The target is a GAK system XXXCH domain-containing protein from Desulfovibrionales, possibly a single domain of it: MEFKTTKRDLEAVFTQIQSQVEEANLPDEETVNRFARLARKMHQLADETWMDEAEDFSHLAGQLLLAVKKSDVEATVMLVESLDDAQSFCHRTFRD

The starting binder is an 84-residue minibinder: SREALARARAFLAEQREAVEELERRAGDDEELRLLIEEFKAKLEELEAAPERVTSRDKQRQLIRVDVLKRRAGRSEARRRRAAQ

Predicted starting complex, target first:
């Protein structure tokens, strides 16, 4: 229950971030901060079958927040792309 | 330019050294070894045309190697626990 709710919220916030990057080059820092928090929660909820993927995702989310705080547009775009790749893998791996 | 090419070659040499270290750290972790092989394939593509290596390529490779290094650290920790 908590896992499914957190996953849904994380996906919604990431979609919002992708939209903001397409429109403005930098996403809103508050939105990315919430994203990083949700990613850390997903990692805390992870079991052994997806713990590594959850940590990779959480790590990249933290790097995204740092890039946004520095107004580093190039790093931000690249990290969003890397997170998108990682998210797609997680969806395929954790489907039941 | 010759300077940009020299910098790209130096970068790729550092990446090659990093992946060789990752191979040593991976041990018998088959999943990690497969990810390292995927990284090596991308590295080989860049090595085949160093004059085409961009700043974006370098940044992506640095993110990839950072993720692999963190996985290698976790893999080592798990192996140490299993050996106790």
């Amino acid at each position: 229950m908590e896992f499914k709710t957190t996953k849904r919220d994380l996906e919604a916030v990431f979609t919002q971030i992708q939209s903001q990057v397409e429109e403005a080059n930098l996403p809103d820092e508050e939105t990315v901060n919430r994203f990083a928090r949700l990613a850390r929660k997903m990692h805390q909820l992870a079991d052994e079958t997806w713990m590594d993927e959850a940590e990779d995702f959480s790590h990249l989310a933290g790097q995204l927040l740092l890039a946004v705080k520095k107004s580093d547009v190039e790093a931000t775009v690249m990290l969003v792309e890397s997170l998108d790749d990682a998210q797609s893998f997680c969806h395929r791996t954790f489907r039941d | 330019s010759r300077e940009a090419l020299a910098r790209a070659r130096a970068f790729l040499a550092e990446q090659r050294e990093a992946v060789e270290e990752l191979e040593r750290r991976a041990g018998d972790d088959e999943e990690l070894r497969l990810l390292i092989e995927e990284f090596k394939a991308k590295l080989e593509e860049l090595e085949a045309a160093p004059e085409r290596v961009t700043s974006r390529d370098k940044q992506r490779q640095l993110i990839r190697v950072d993720v692999l290094k963190r996985r290698a650290g976790r893999s080592e920790a798990r192996r140490r626990r299993a050996a106790q």

The site is a helical surface of the target. At one end lies an acidic cluster of D52, E53, E55 and D56. Beside it come H59 and a nonpolar patch of L60, M78 and L79, bordered by the acids E74, E81 and D85. The binder lays its arginine-rich third helix across this surface. All structures and effects described here are computed predictions, and none has been confirmed by experiment.

The first design carries R71V, on helix 3, where the arginine rests against target D52 and D56 and forms salt bridges with E53 and D56. It ranks worse than the start, which remains the running best. No reliable bound arrangement emerges, probably because a short, neutral valine cannot pair with those acids.

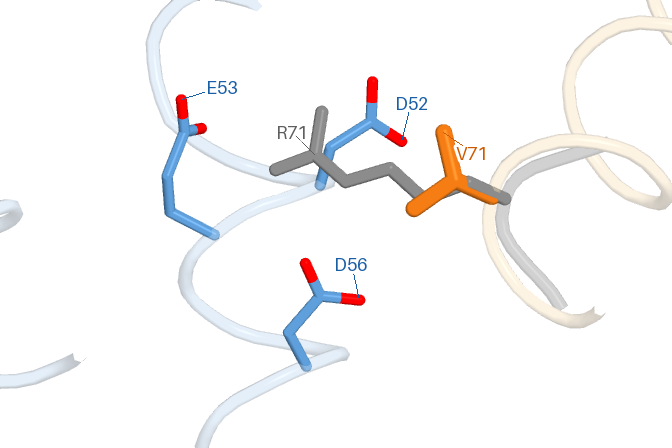
R71V overlaid on the earlier pose, with the old side chain in gray, the new one in orange and target D52, E53 and D56 in blue. Only one of the repeated predictions is pictured each time, with dashes for its possible hydrogen bonds; the discussion ignores those that don't recur across predictions.

One turn along the helix, R74K replaces an arginine that makes salt bridges with target D52, E55 and D56. This design comes out behind in the prediction, and its placement is uncertain. Lysine keeps the positive charge, so the position seems to need the reach and broad hydrogen-bonding head of arginine as well.

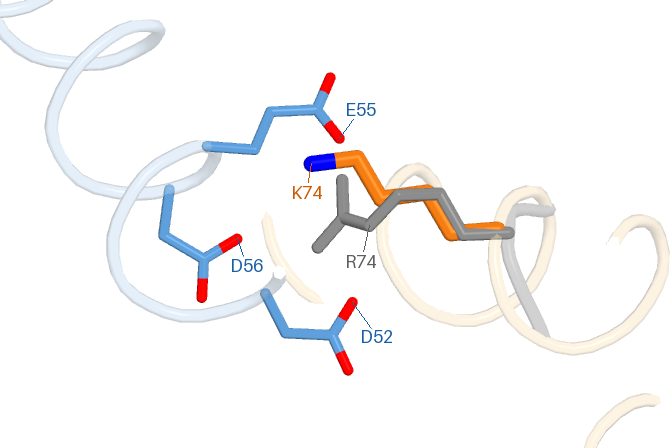
R74K overlaid on the earlier pose, with target D52, E55 and D56.

R64Q changes a helix 3 arginine that has no consistent partner on the target. The design ranks better and becomes the running best. The glutamine has no consistent partner either, although binder S55 gains a hydrogen bond to target E74. Any benefit appears to be indirect.

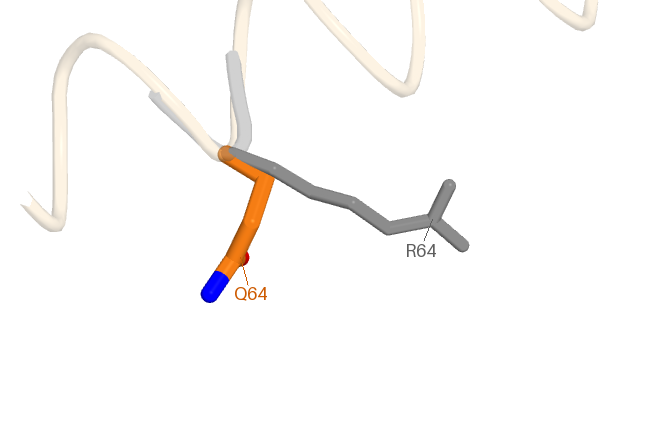
R64Q, with no target residue near enough to draw.

On that background, I63Q alters a helix 3 isoleucine that sits against target L79. The mutation is predicted to be harmful and is dropped. The binder has no dependable pose, plausibly because a polar amide is a poor partner for a leucine side chain.

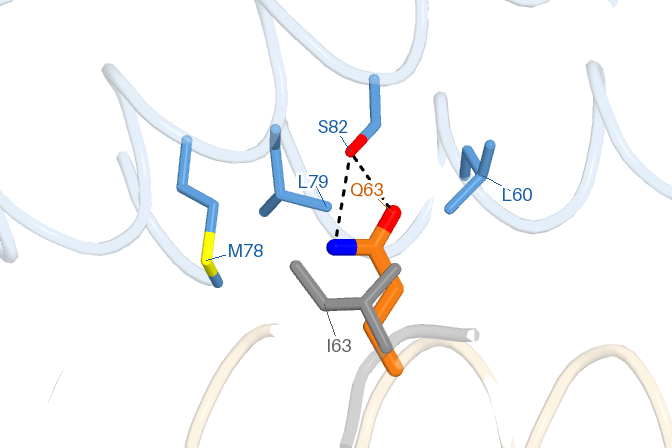
I63Q beside target L60, M78, L79 and S82.

R74H puts histidine in place of the arginine bridging target D52, E55 and D56. The modelled interaction gets much weaker, with no well-defined complex. Histidine is shorter and mostly uncharged at neutral pH, so it probably supplies neither the reach nor the charge these acids call for.

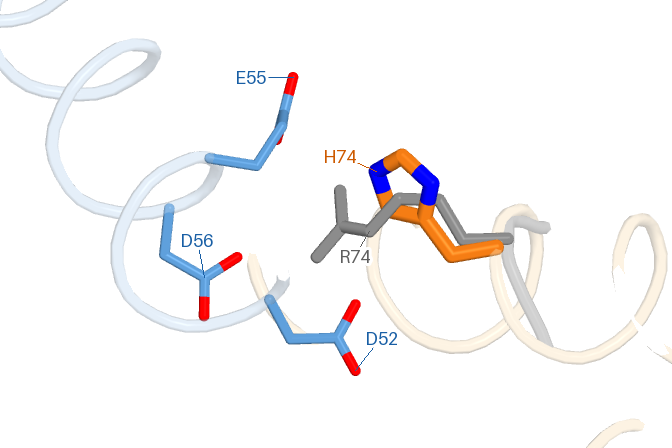
R74H superimposed on the earlier pose, near target D52, E55 and D56.

On helix 2, L35K replaces a leucine that makes no lasting contact with the target. It comes out ahead in the prediction and joins R64Q in the running best. The lysine only grazes target F89, which hardly explains the gain. Added positive charge near an acidic target may contribute.

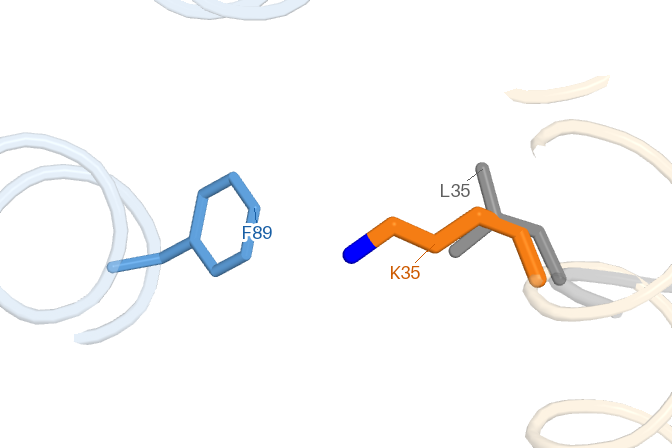
L35K and target F89.

Back on helix 3, R70I removes an arginine that pairs with target E55 and leans on H59. The design ranks far worse and cannot be placed with confidence. Isoleucine offers nonpolar surface, but it cannot form the salt bridge and may be too short to lie along the histidine ring.

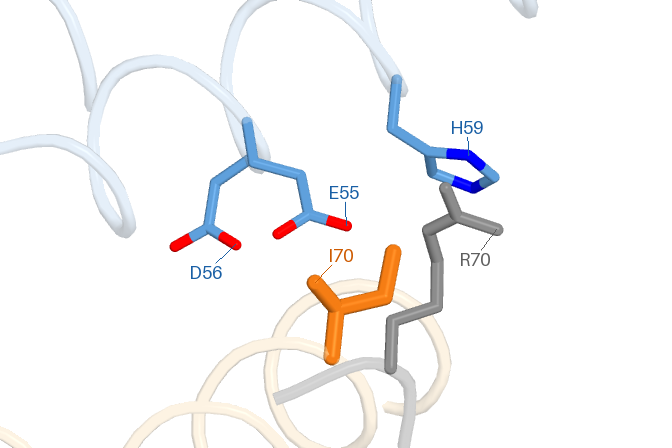
R70I with target E55, D56 and H59.

R74E reverses the charge of the residue that pairs with target D52, E55 and D56. The prediction puts it far behind the running best and yields no trustworthy pose. A carboxylate directed into a cluster of carboxylates would be expected to turn attraction into repulsion.

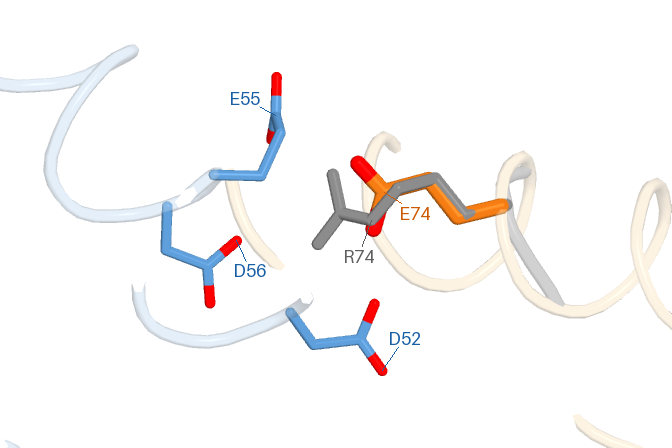
R74E overlaid on the earlier pose, facing target D52, E55 and D56.

V67A trims a helix 3 valine nestled against target D56 and L60. The modelled interaction becomes far weaker, and the binding geometry is left unresolved. Though the chemical change is small, the missing methyl groups probably leave a gap in the middle of the interface.

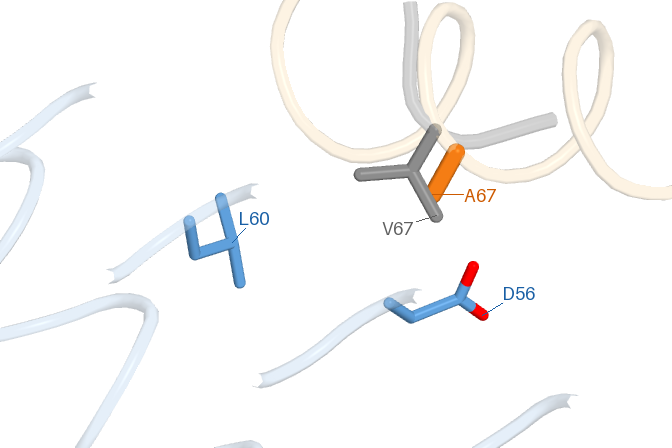
V67A next to target D56 and L60.

Near the beginning of helix 3, R56I replaces an arginine that lies against target M78 and forms a salt bridge with E81. This design ranks worse. Isoleucine keeps the M78 contact but loses the salt bridge, suggesting that packing alone does only part of the job here.

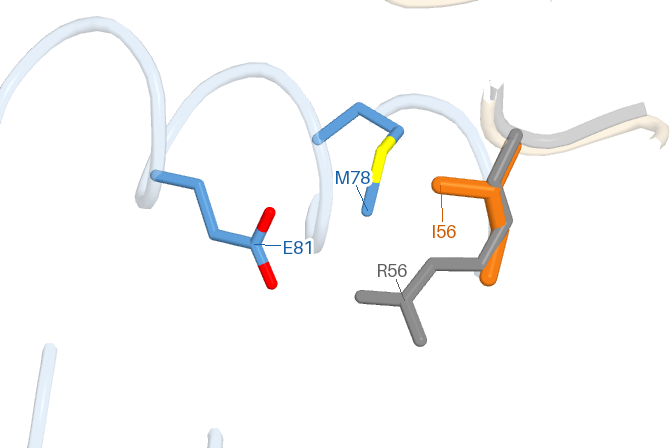
R56I with target M78 and E81.

R71V is now made in the running best carrying R64Q/L35K, where the arginine touches and pairs with target D56. It comes out far behind in the prediction, without a reliable pose. A loss in both backgrounds supports the inference that this charge pairing matters.

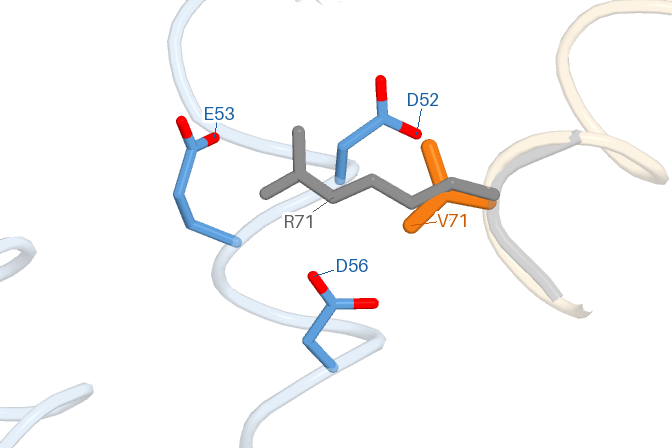
R71V superimposed on the earlier pose, with target D52, E53 and D56.

Q59I changes a helix 3 glutamine that only brushes target E74, A75 and M78. The modelled interaction gets much stronger, and the running best becomes R64Q/L35K/Q59I. Isoleucine settles against target E74 and M78, while binder R56 gives up its salt bridge with target E81 and comes to rest on E74. A compact nonpolar side chain likely suits the methionine and the hydrocarbon stem of the glutamate better than a flexible amide does.

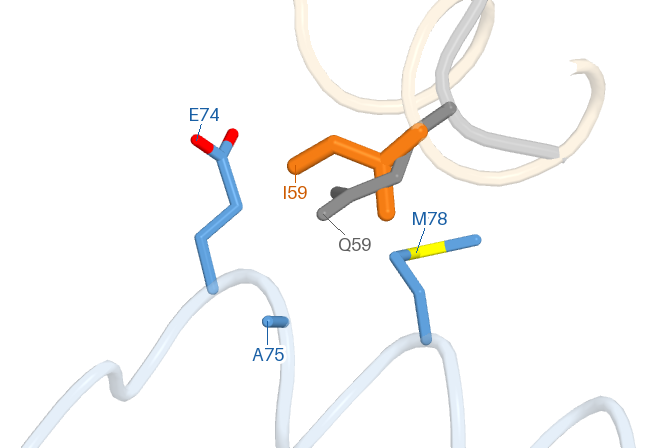
Q59I among target E74, A75 and M78.

I63R substitutes arginine for an isoleucine that now contacts both M78 and L79 of the target. It is predicted to be very harmful, and no convincing complex results. Together with I63Q, this suggests that the patch needs a nonpolar partner, however acidic its surroundings are.

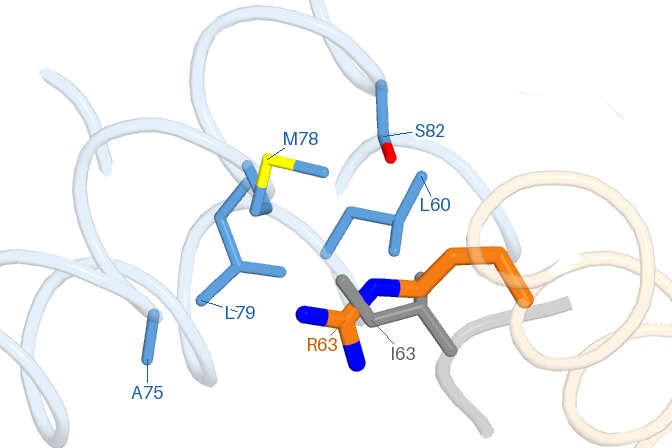
I63R with target L60, A75, M78, L79 and S82.

R70Y introduces an aromatic ring where arginine pairs with target E55 and rests on H59. The design ranks far worse. Tyrosine touches both residues and hydrogen bonds to E55, but the salt bridge is gone. Elsewhere, binder S55 and R56 lose their contacts with target E74, and R56 pairs with target E81 again. As with R70I, the missing charge is a likely cause.

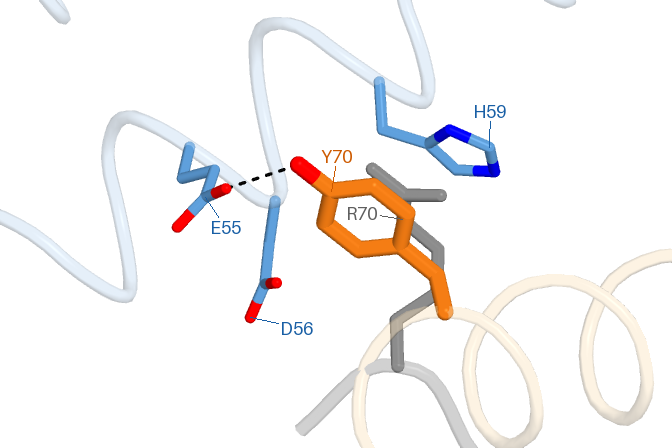
R70Y beside target E55, D56 and H59.

I59Y enlarges the side chain seated against target E74 and M78. This design falls far behind in the prediction, so isoleucine stays. Tyrosine touches the same residues, while binder R56 shifts from target E74 to E81 and binder R60 gains a salt bridge with target D85. These contacts do not readily explain the loss, though the bulky ring may fit less snugly.

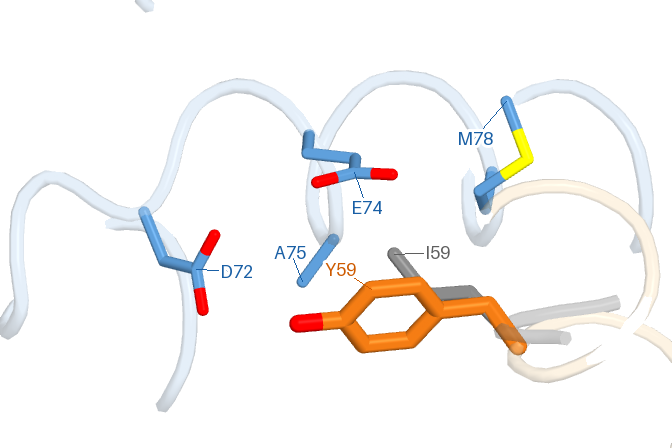
I59Y with target D72, E74, A75 and M78.

R60G/A72L combines two mutations on helix 3. The arginine lies against target M78 and pairs with E81, whereas the alanine has no regular target contact. The design ranks better, and both mutations enter the running best. G60 scarcely reaches target M78, and L72 gains no steady partner, but binder R56 now touches target V77 and binder Q64 hydrogen bonds to target S82. Removing a large side chain may let its neighbours settle closer, although neither mutation can be credited on its own.

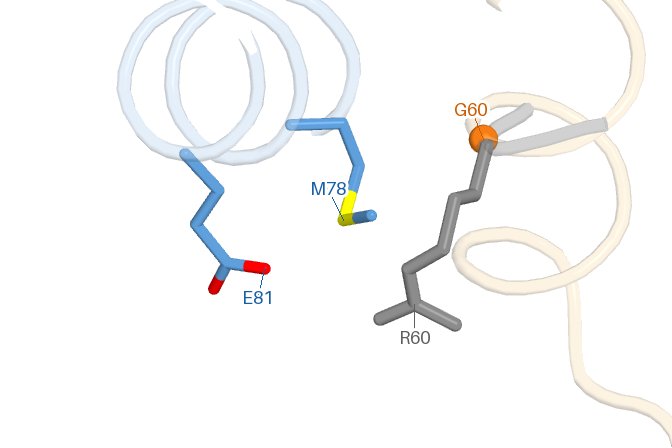
R60G with target M78 and E81.

R56H replaces an arginine that now lies across target E74, V77 and M78 and forms a salt bridge with E74. The modelled interaction gets weaker, and the mutation is not kept. Histidine still touches E74 and M78, but the salt bridge and the V77 contact disappear, as does the hydrogen bond from binder Q64 to target S82. Like R56I, this points to a need for both length and charge.

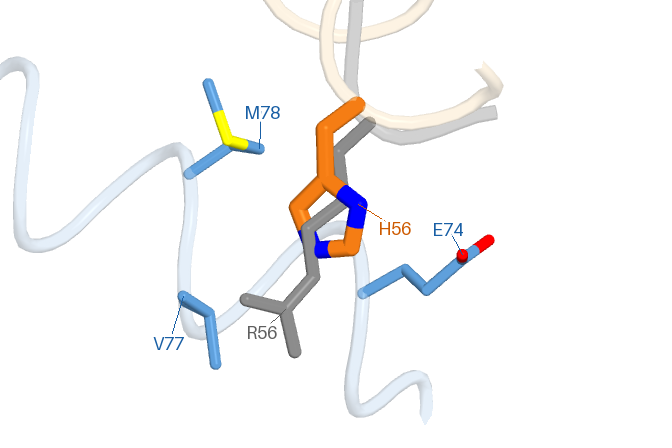
R56H against target E74, V77 and M78.

The best design overall carries L35K/Q59I/R60G/R64Q/A72L, ranks far better than the start and has a confidently predicted interface: SREALARARAFLAEQREAVEELERRAGDDEELRLKIEEFKAKLEELEAAPERVTSRDKIGQLIQVDVLKRRLGRSEARRRRAAQ

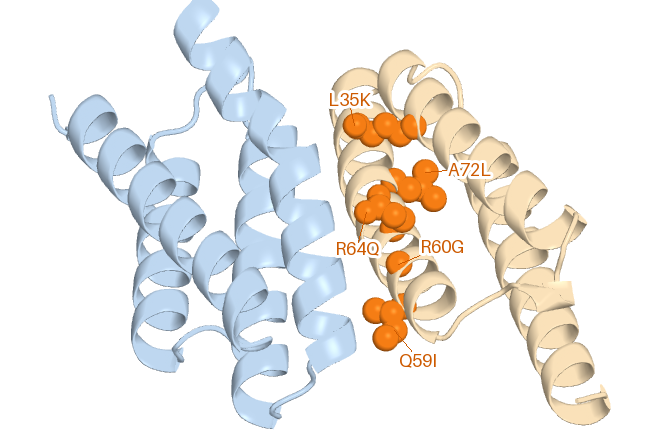
The final complex, with the target in pale blue, the binder in pale orange and side chains that differ from the start as orange spheres.

Against this target, the predictions favor a helix that presents arginines to the acidic cluster. Binder R70 pairs with target E55 and rests on H59, binder R71 pairs with target D56, and binder R74 bridges target D52, E55 and D56. Every replacement tried at these positions ranks worse, even lysine at 74. Binder D66 and R78 add contacts with target H59 and D52 respectively, though no design tests them.

Over the nonpolar patch, the predictions favor compact, branched side chains: binder I59 on target E74 and M78, binder I63 on target M78 and L79, and binder V67 on target D56 and L60. At the edge, binder position 56 does best with arginine, which can both cover nonpolar surface and reach an acid. K35, Q64 and the G60/L72 pair are also favored in the binder, for less certain reasons. The changes to avoid, by these predictions, are neutralizing or reversing the charges that face the acidic cluster, putting a polar or charged group at 63, shrinking 67 and placing a large ring at 59.